Binder variants against a probable cyclic pyranopterin monophosphate synthase

The target was the probable cyclic pyranopterin monophosphate synthase of Methanocorpusculum labreanum.

Target sequence: MPVFTHLNENNEVHMVDVTPKPDVSREATAKGRIYLRPETLAAIAEGRVLKGNVLATAQVAGTLAVKQTWALIPMCHPLPVGGVTIWFEQTDEYIEAFCRVKTYGKTGIEMEALTGVSLSLLTIWDMVKSAEKDEAGQYPVTRIDGISVIEKIKGTPE

Starting binder: GGRRIRITLYVKDLSTGEEFAPIPFFFDGVPLEQIEFFIDELLKLFKKAVPSNDARFLVEINVKDEDLKNMVERVIRKYYGDGAEVEFEFTLDN

This is the structural model for those sequences.
Amino acid sequence: MPVFTHLNENNEVHMVDVTPKPDVSREATAKGRIYLRPETLAAIAEGRVLKGNVLATAQVAGTLAVKQTWALIPMCHPLPVGGVTIWFEQTDEYIEAFCRVKTYGKTGIEMEALTGVSLSLLTIWDMVKSAEKDEAGQYPVTRIDGISVIEKIKGTPE
Amino acid sequence: GGRRIRITLYVKDLSTGEEFAPIPFFFDGVPLEQIEFFIDELLKLFKKAVPSNDARFLVEINVKDEDLKNMVERVIRKYYGDGAEVEFEFTLDN
Repeated sequence: MPVFTHLNENNEVHMVDVTPKPDVSREATAKGRIYLRPETLAAIAEGRVLKGNVLATAQVAGTLAVKQTWALIPMCHPLPVGGVTIWFEQTDEYIEAFCRVKTYGKTGIEMEALTGVSLSLLTIWDMVKSAEKDEAGQYPVTRIDGISVIEKIKGTPE
Repeated sequence: GGRRIRITLYVKDLSTGEEFAPIPFFFDGVPLEQIEFFIDELLKLFKKAVPSNDARFLVEINVKDEDLKNMVERVIRKYYGDGAEVEFEFTLDN
């Protein structure tokens, strides 16, 4: 059941504990995957001219998205991002994207990690979309799924 | 066909200490001008994510090609200026 600390519905003075949480190191890792046609996956793995820079572009776009999460998700506050690591693992059916984000602060950073994964995968889609479309302009194979937080690490207060 | 080129960028924002995962590029039979276009567009985007000019770039290239090296440095300097640290390392694949 959610707790609404800013609500006072019964005419009572409601004292909220305002003692701030201590700053600690925080880390979150998210993942997700994009399914692609076998030909597209092969072109990406082989680093061919038209496809070889797909993952580098996605990595950079995801990094930018992490740093702009506060502008995209209305309930997220700006956080000091201490590090962003985005990497990919490729199978014969999909590319899996991972995003690990670090901060030092009072709140978790998993929304930033999820945002990094999401925009990395969208960037892959955009860069390969001409190869993924069928003759009718549809995407019979291409889909993104499996976006999740796989790890959160909270340091101890000093 | 042509020569396969691998360029890997290692970047550190010296103003914050933030390090980034290596950014590998691959080109197979690509003219220098097209390589420049891709790197230019990517560094333009990267500058939005890492706006500080106080940055260190290590550029790993799998071929010893002075035109390629000079082009990559020129693009980095276009976005990060003379204050950025730029180093090159050649990791030859033979």

All structures and binding effects here are model predictions, so experiments might show otherwise.

1. The first round applied D28K/A49L to the starting binder, which had no reliable pose from which to read contacts for Asp28 in strand 3 or Ala49 in helix 1. The predicted binding outlook was strongly positive, and this became the running best. Lys28 made a backbone-to-backbone hydrogen bond with target Glu46, while Leu49 lay against target Thr63, Leu64 and Lys67. Leucine plausibly covered a patch beyond alanine's reach, though neither swap was tested alone.

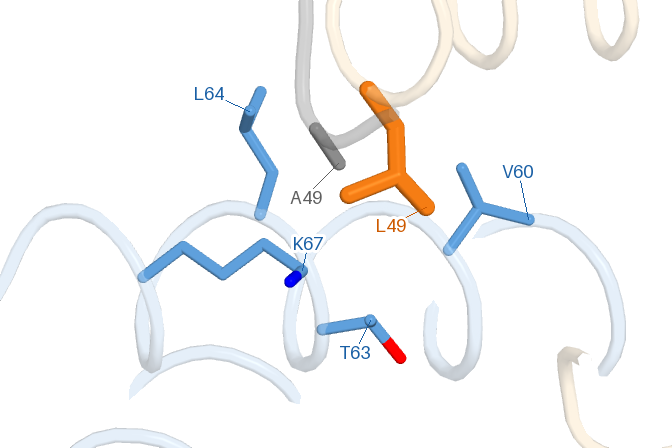
A49L beside target Val60, Thr63, Leu64 and Lys67, with the old side chain gray, the new one orange and target residues blue. In every panel, a dashed line is a polar contact in that particular model; the text counts only contacts that most of the models share.

2. F27L/L42Y changed the binder's Phe27, which grazed target Glu46, Gly47 and Asn53, and Leu42 in helix 1, which rested on target Ala56 and Val60. This variant's predicted binding was far weaker than that of the running best. No dependable pose remained to show which swap was responsible.

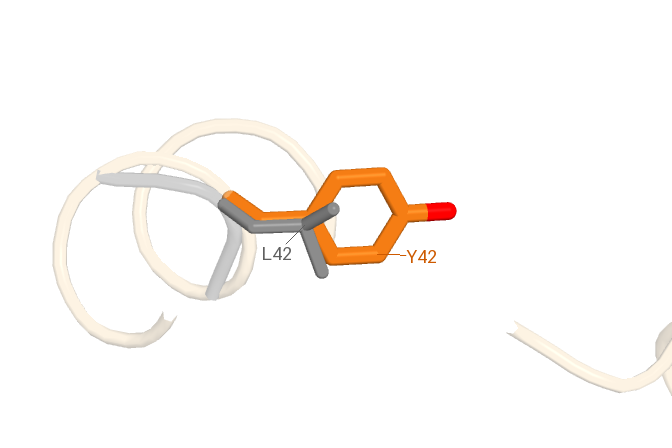
L42Y, with the earlier binder superimposed on the new pose.

3. L49H replaced the leucine lying against target Thr63, Leu64 and Lys67. Modeling suggested that the binder lost much of its affinity. It could no longer be placed with confidence, perhaps because a flat, polar ring suited this patch less than an aliphatic chain.

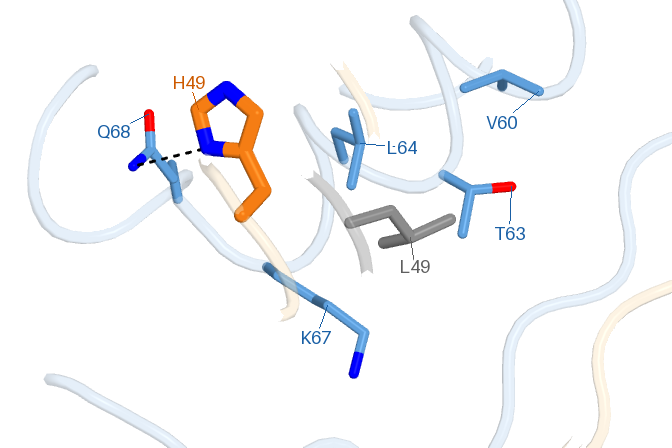
L49H beside target Val60, Thr63, Leu64, Lys67 and Gln68.

4. F27L alone changed the strand 3 phenylalanine that skimmed target Glu46, Gly47 and Asn53. The computed outlook was negative, though with some doubt. Leu27 kept those light contacts, while binder Ile23 left target Gln59 and helix 1 gained contacts. This milder result pointed to L42Y as the larger problem in round 2.

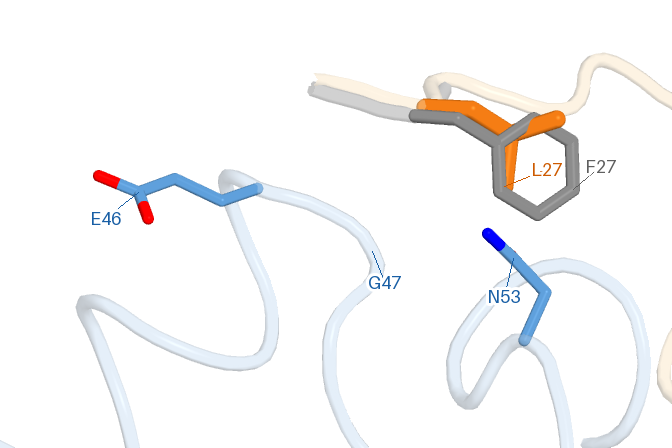
F27L beside target Glu46, Gly47 and Asn53.

5. A21Q lengthened a binder loop residue that touched target Thr85. Predicted binding was stronger than that of the running best, and the swap was carried forward. Gln21 touched target Gln59 as well as Thr85 and hydrogen-bonded to the backbone of Ile86. An amide able to reach that strand may have supplied the gain in this background.

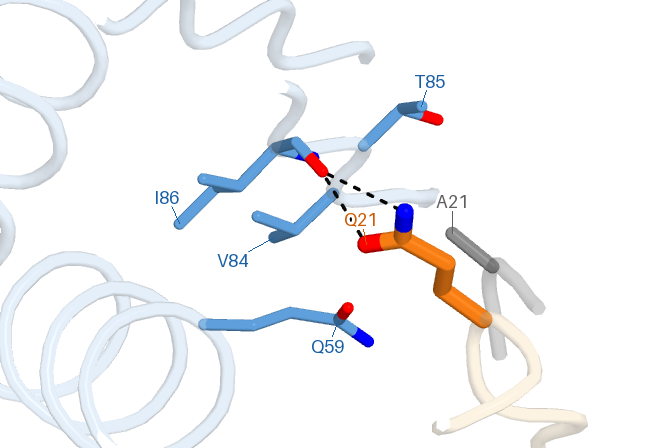
A21Q beside target Gln59, Val84, Thr85 and Ile86.

6. E18Y/L42N replaced the binder's Glu18 in strand 2, salt-bridged to target Lys67, and Leu42, now against target Thr57 and Val60. Modeling suggested a large loss of affinity. Tyr18 met target Gly82, Gly83 and the Val84 backbone, while Asn42 stayed by target Val60 and hydrogen-bonded to Thr57. These contacts apparently could not repay the lost charge pair and hydrophobic surface.

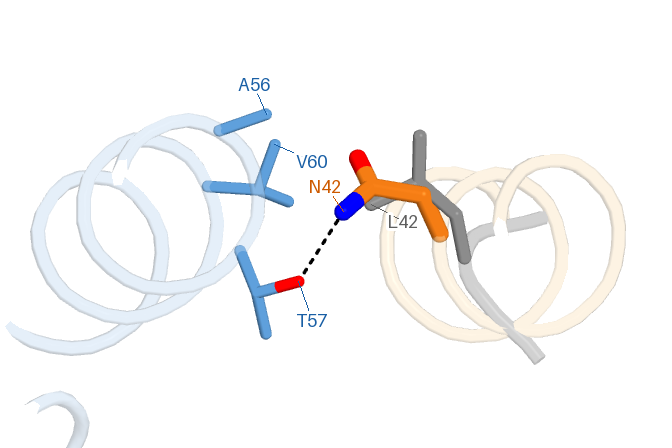
L42N beside target Ala56, Thr57 and Val60.

7. E41S/L42M altered neighbors in the binder's helix 1: Glu41, without a lasting target contact, and Leu42, on target Thr57 and Val60. The predicted outlook was strongly negative. Ser41 found no partner and Met42 touched the same pair, so those contacts explained little. Methionine's flexibility or serine's lower helix propensity might have been costly.

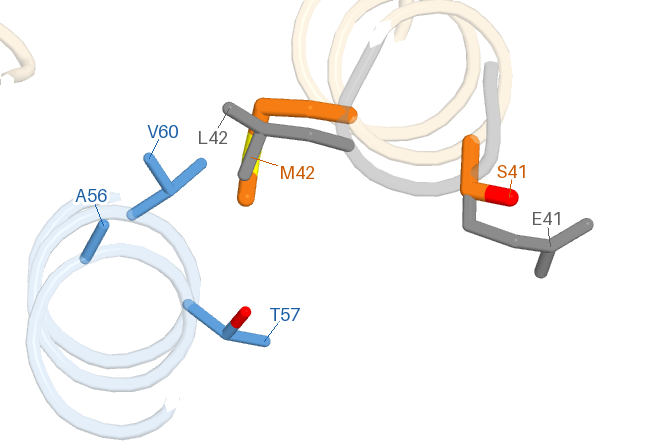
E41S/L42M beside target Ala56, Thr57 and Val60.

8. E18W/L49W put tryptophans in place of the glutamate paired with target Lys67 and the leucine on target Thr63, Leu64 and Lys67. Computed binding was far weaker than that of the running best. No reliable pose emerged, possibly because of the lost salt bridge, excess bulk at binder position 49, or both.

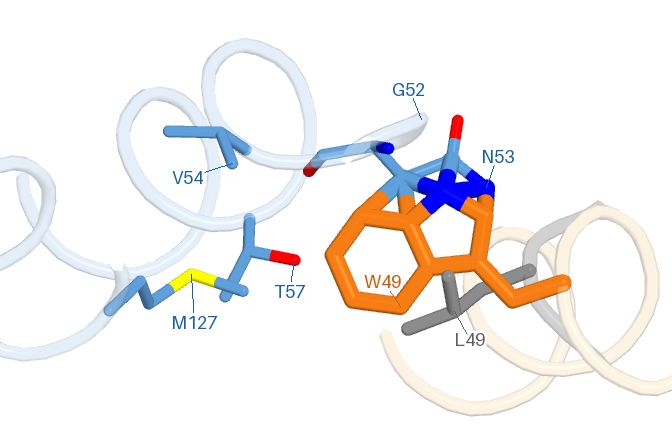
L49W, with the earlier binder superimposed on the new pose, beside target Gly52, Asn53, Val54, Thr57 and Met127.

9. F25L trimmed a residue in the binder's strand 3 that leaned on target Ala56. Modeling suggested that the binder retained its affinity, and the running best stood. Leu25 touched target Asn53 instead, so the aromatic ring seemed dispensable.

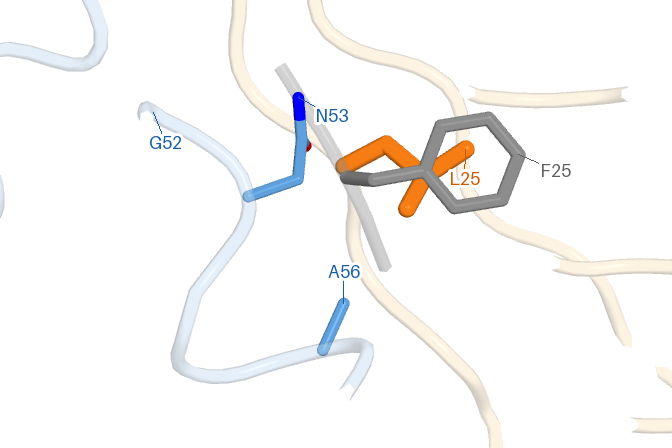
F25L beside target Gly52, Asn53 and Ala56.

10. F26N/F46Y changed the binder's Phe26 in strand 3, against target Gly52, and Phe46 in helix 1, against target Val60. The predicted outlook was neutral, and neither swap was kept. Asn26 hydrogen-bonded through its backbone to target Asn53, and Tyr46 stayed on Val60, presumably because the ring was preserved.

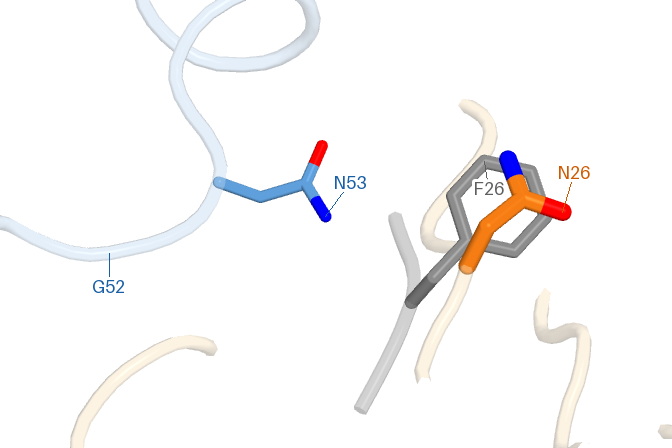
F26N beside target Gly52 and Asn53.

11. V30M/V59I enlarged two binder valines: Val30, in a loop touching target Val49, and Val59, in strand 4 without a persistent target contact. Predicted binding fell far below that of the running best. Neither new residue engaged the target steadily. One lost contact hardly explained so large a drop, and the binder's own packing may have suffered.

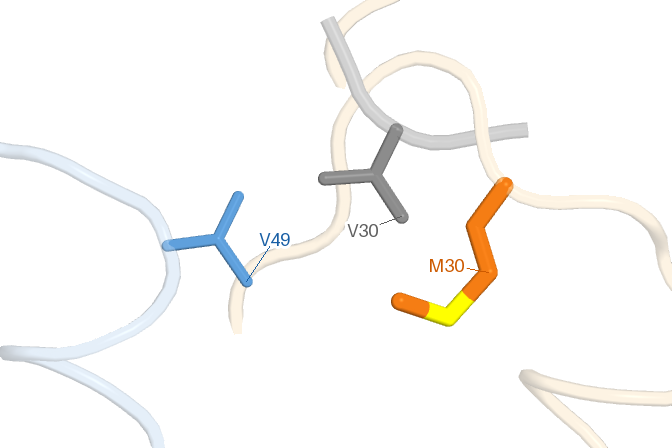
V30M beside target Val49.

12. Q21Y replaced the glutamine that touched target Gln59 and Thr85 and bonded to the Ile86 backbone. Modeling suggested a sharp loss of affinity. Tyr21 kept only the Thr85 contact. Alanine had also lacked the hydrogen bond, so the bulky ring probably carried a cost of its own.

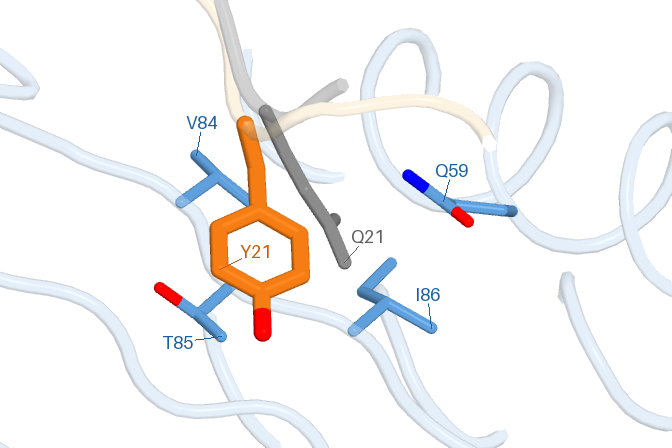
Q21Y beside target Gln59, Val84, Thr85 and Ile86.

13. F38L changed the residue in the binder's helix 1 that sat against target Asn53. The computed outlook was negative. Leu38 still touched Asn53, but binder Phe25 and Val30 lost their contacts with target Ala56 and Val49. Leucine perhaps offered this target loop less surface without adding any polar partner.

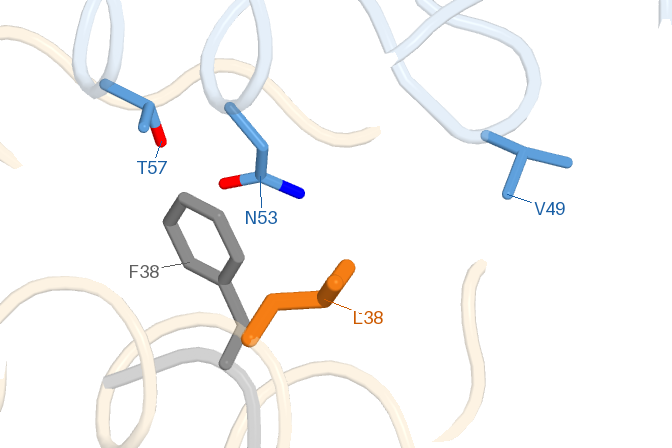
F38L beside target Val49, Asn53 and Thr57.

14. F26Q/L42Y replaced the binder's Phe26, on target Gly52, and Leu42, on target Thr57 and Val60. The variant was predicted to bind far more weakly than the running best. Gln26 only brushed target Gly47 and Asn53, Tyr42 kept just Val60, and binder Pro22 lost its backbone hydrogen bond to target Gln59. As in round 2, tyrosine was plausibly too large to sit against the target helix.

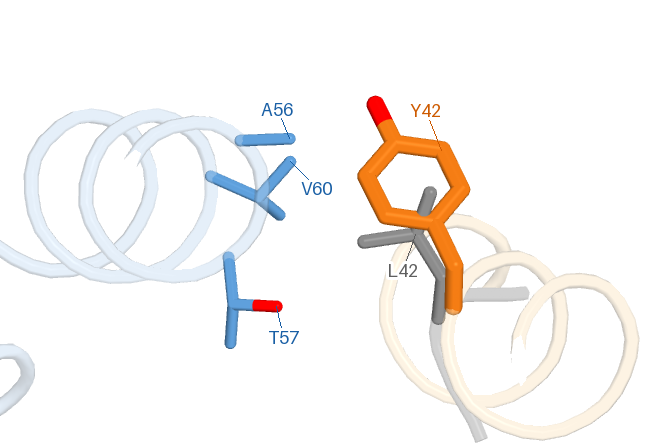
L42Y beside target Ala56, Thr57 and Val60.

15. L49I moved the branch point of the side chain covering target Thr63, Leu64 and Lys67. Modeling suggested that affinity held, and leucine stayed in the running best. Ile49 kept all three contacts and added target Val60, consistent with a site that accepted medium-sized aliphatic residues.

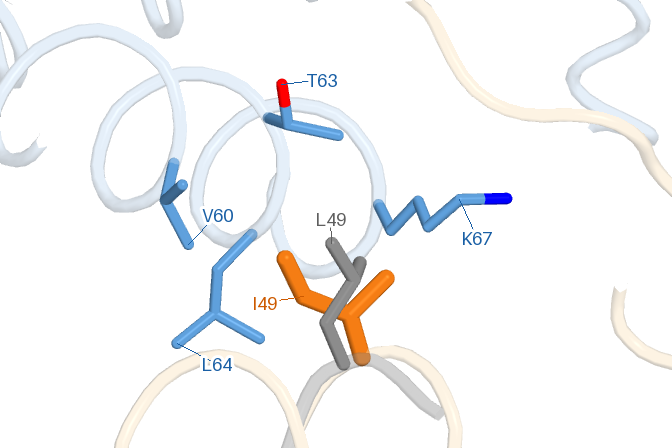
L49I beside target Val60, Thr63, Leu64 and Lys67.

16. F26R/L49F exchanged the phenylalanine on target Gly52 and the leucine on target Thr63, Leu64 and Lys67. The predicted outlook was strongly negative. Arg26 bonded through its backbone to target Asn53, Phe49 shifted onto target Leu64 and Gln68, and binder Leu45 lost target Val60 and Ala61. The ring may have wedged the helices apart, although the arginine could also have contributed.

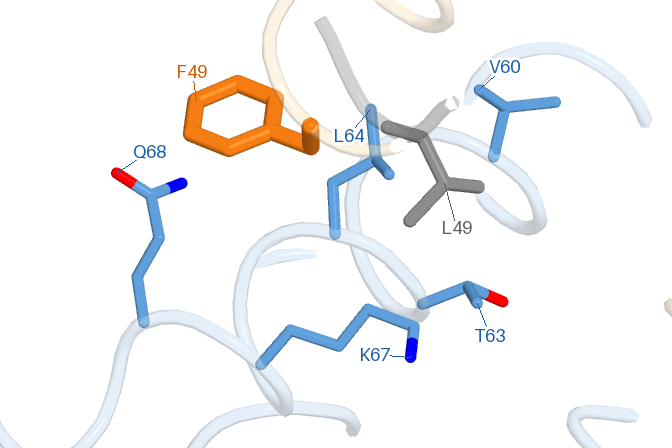
L49F beside target Val60, Thr63, Leu64, Lys67 and Gln68.

17. F20Y/F38Q changed the binder's Phe20, a loop residue grazing target Lys67, and Phe38, against target Asn53. Predicted binding was stronger than that of the running best, and both swaps were carried forward. Tyr20 still only grazed Lys67, whereas Gln38 hydrogen-bonded to the backbones of target Gly47, Val49 and Asn53 and to the Asn53 side chain. Binder Gln34 also bonded to the backbone of target Leu50. Satisfying this loop's polar groups was the likelier cause, though F38Q was not tested alone.

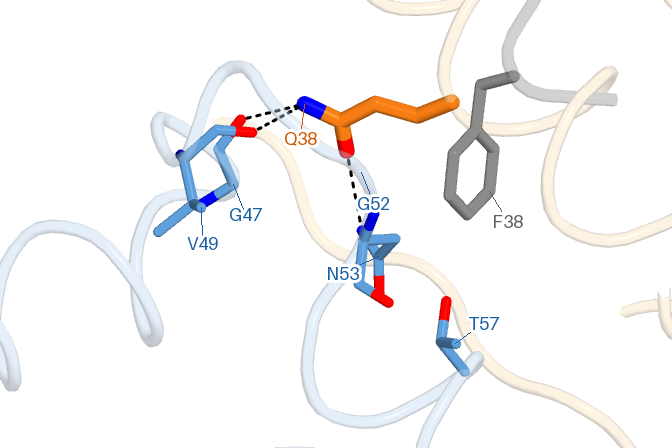
F38Q beside target Gly47, Val49, Gly52, Asn53 and Thr57.

18. F26N replaced a ring that now only skimmed target Ala45, Glu46, Gly47 and Asn53. Modeling suggested essentially unchanged affinity, and the swap was not kept. Asn26 made the same faint contacts, so this side chain seemed to contribute little.

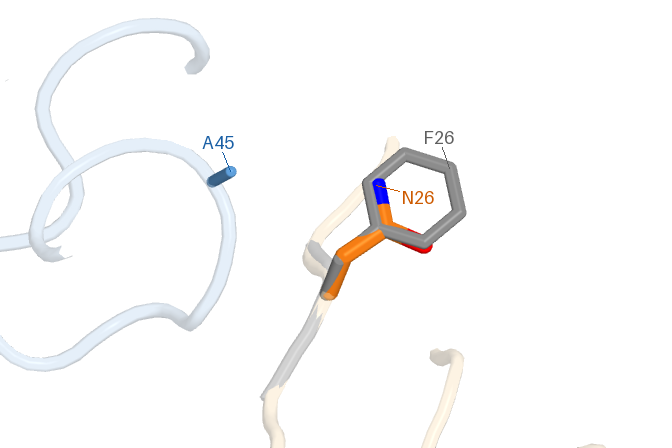
F26N beside target Ala45.

19. Q21A/A55V changed the binder's Gln21, which engaged target Gln59, Thr85 and Ile86, and Ala55 in strand 4, which had no stable target contact. The predicted outlook was neutral, and the running best stood. Ala21 touched only Thr85, and Val55 found no partner. Given round 5, the contacts did not explain the tie. The glutamine may have mattered less by now, or the valine may have compensated.

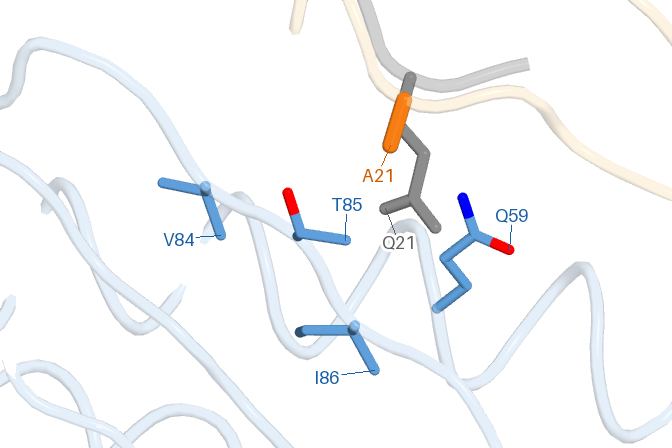
Q21A beside target Gln59, Val84, Thr85 and Ile86.

The best design overall came from round 17. It carried F20Y/A21Q/D28K/F38Q/A49L, had a confidently modeled interface and was predicted to bind far better than the start.

Final binder: GGRRIRITLYVKDLSTGEEYQPIPFFFKGVPLEQIEFQIDELLKLFKKLVPSNDARFLVEINVKDEDLKNMVERVIRKYYGDGAEVEFEFTLDN

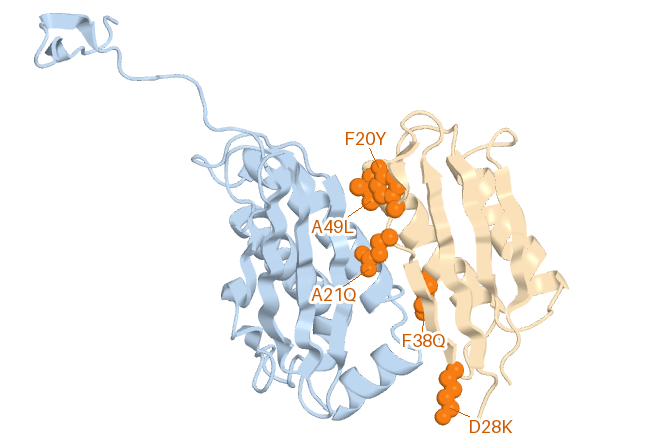
The final complex, with the target pale blue, the binder pale orange and side chains that differ from the start as orange spheres.

The predictions favored a hydrophobic face on the binder's helix 1, made of Leu42, Leu45, Phe46 and Leu49, laid along the target helix from Ala56 to Lys67, with binder Ile23 and Phe25 alongside. Binder position 49 did best with leucine or isoleucine, and position 42 with leucine. Every variant with a ring at 49, or with tyrosine, asparagine or methionine at 42, fared far worse, although most carried a second swap.

Around that core, the predictions favored polar partners for the target's backbone: binder Gln38 and Gln34 at the target's Gly47 to Asn53 loop, the backbone of binder Lys28 at target Glu46 and, less certainly, binder Gln21 at target Ile86. They tolerated leucine at binder position 25 and asparagine at 26, but disfavored tyrosine at 21, leucine at 38 and probably leucine at 27. On the evidence of paired swaps only, they also favored keeping the binder's Val30 and Val59, and Glu18 with its salt bridge to target Lys67.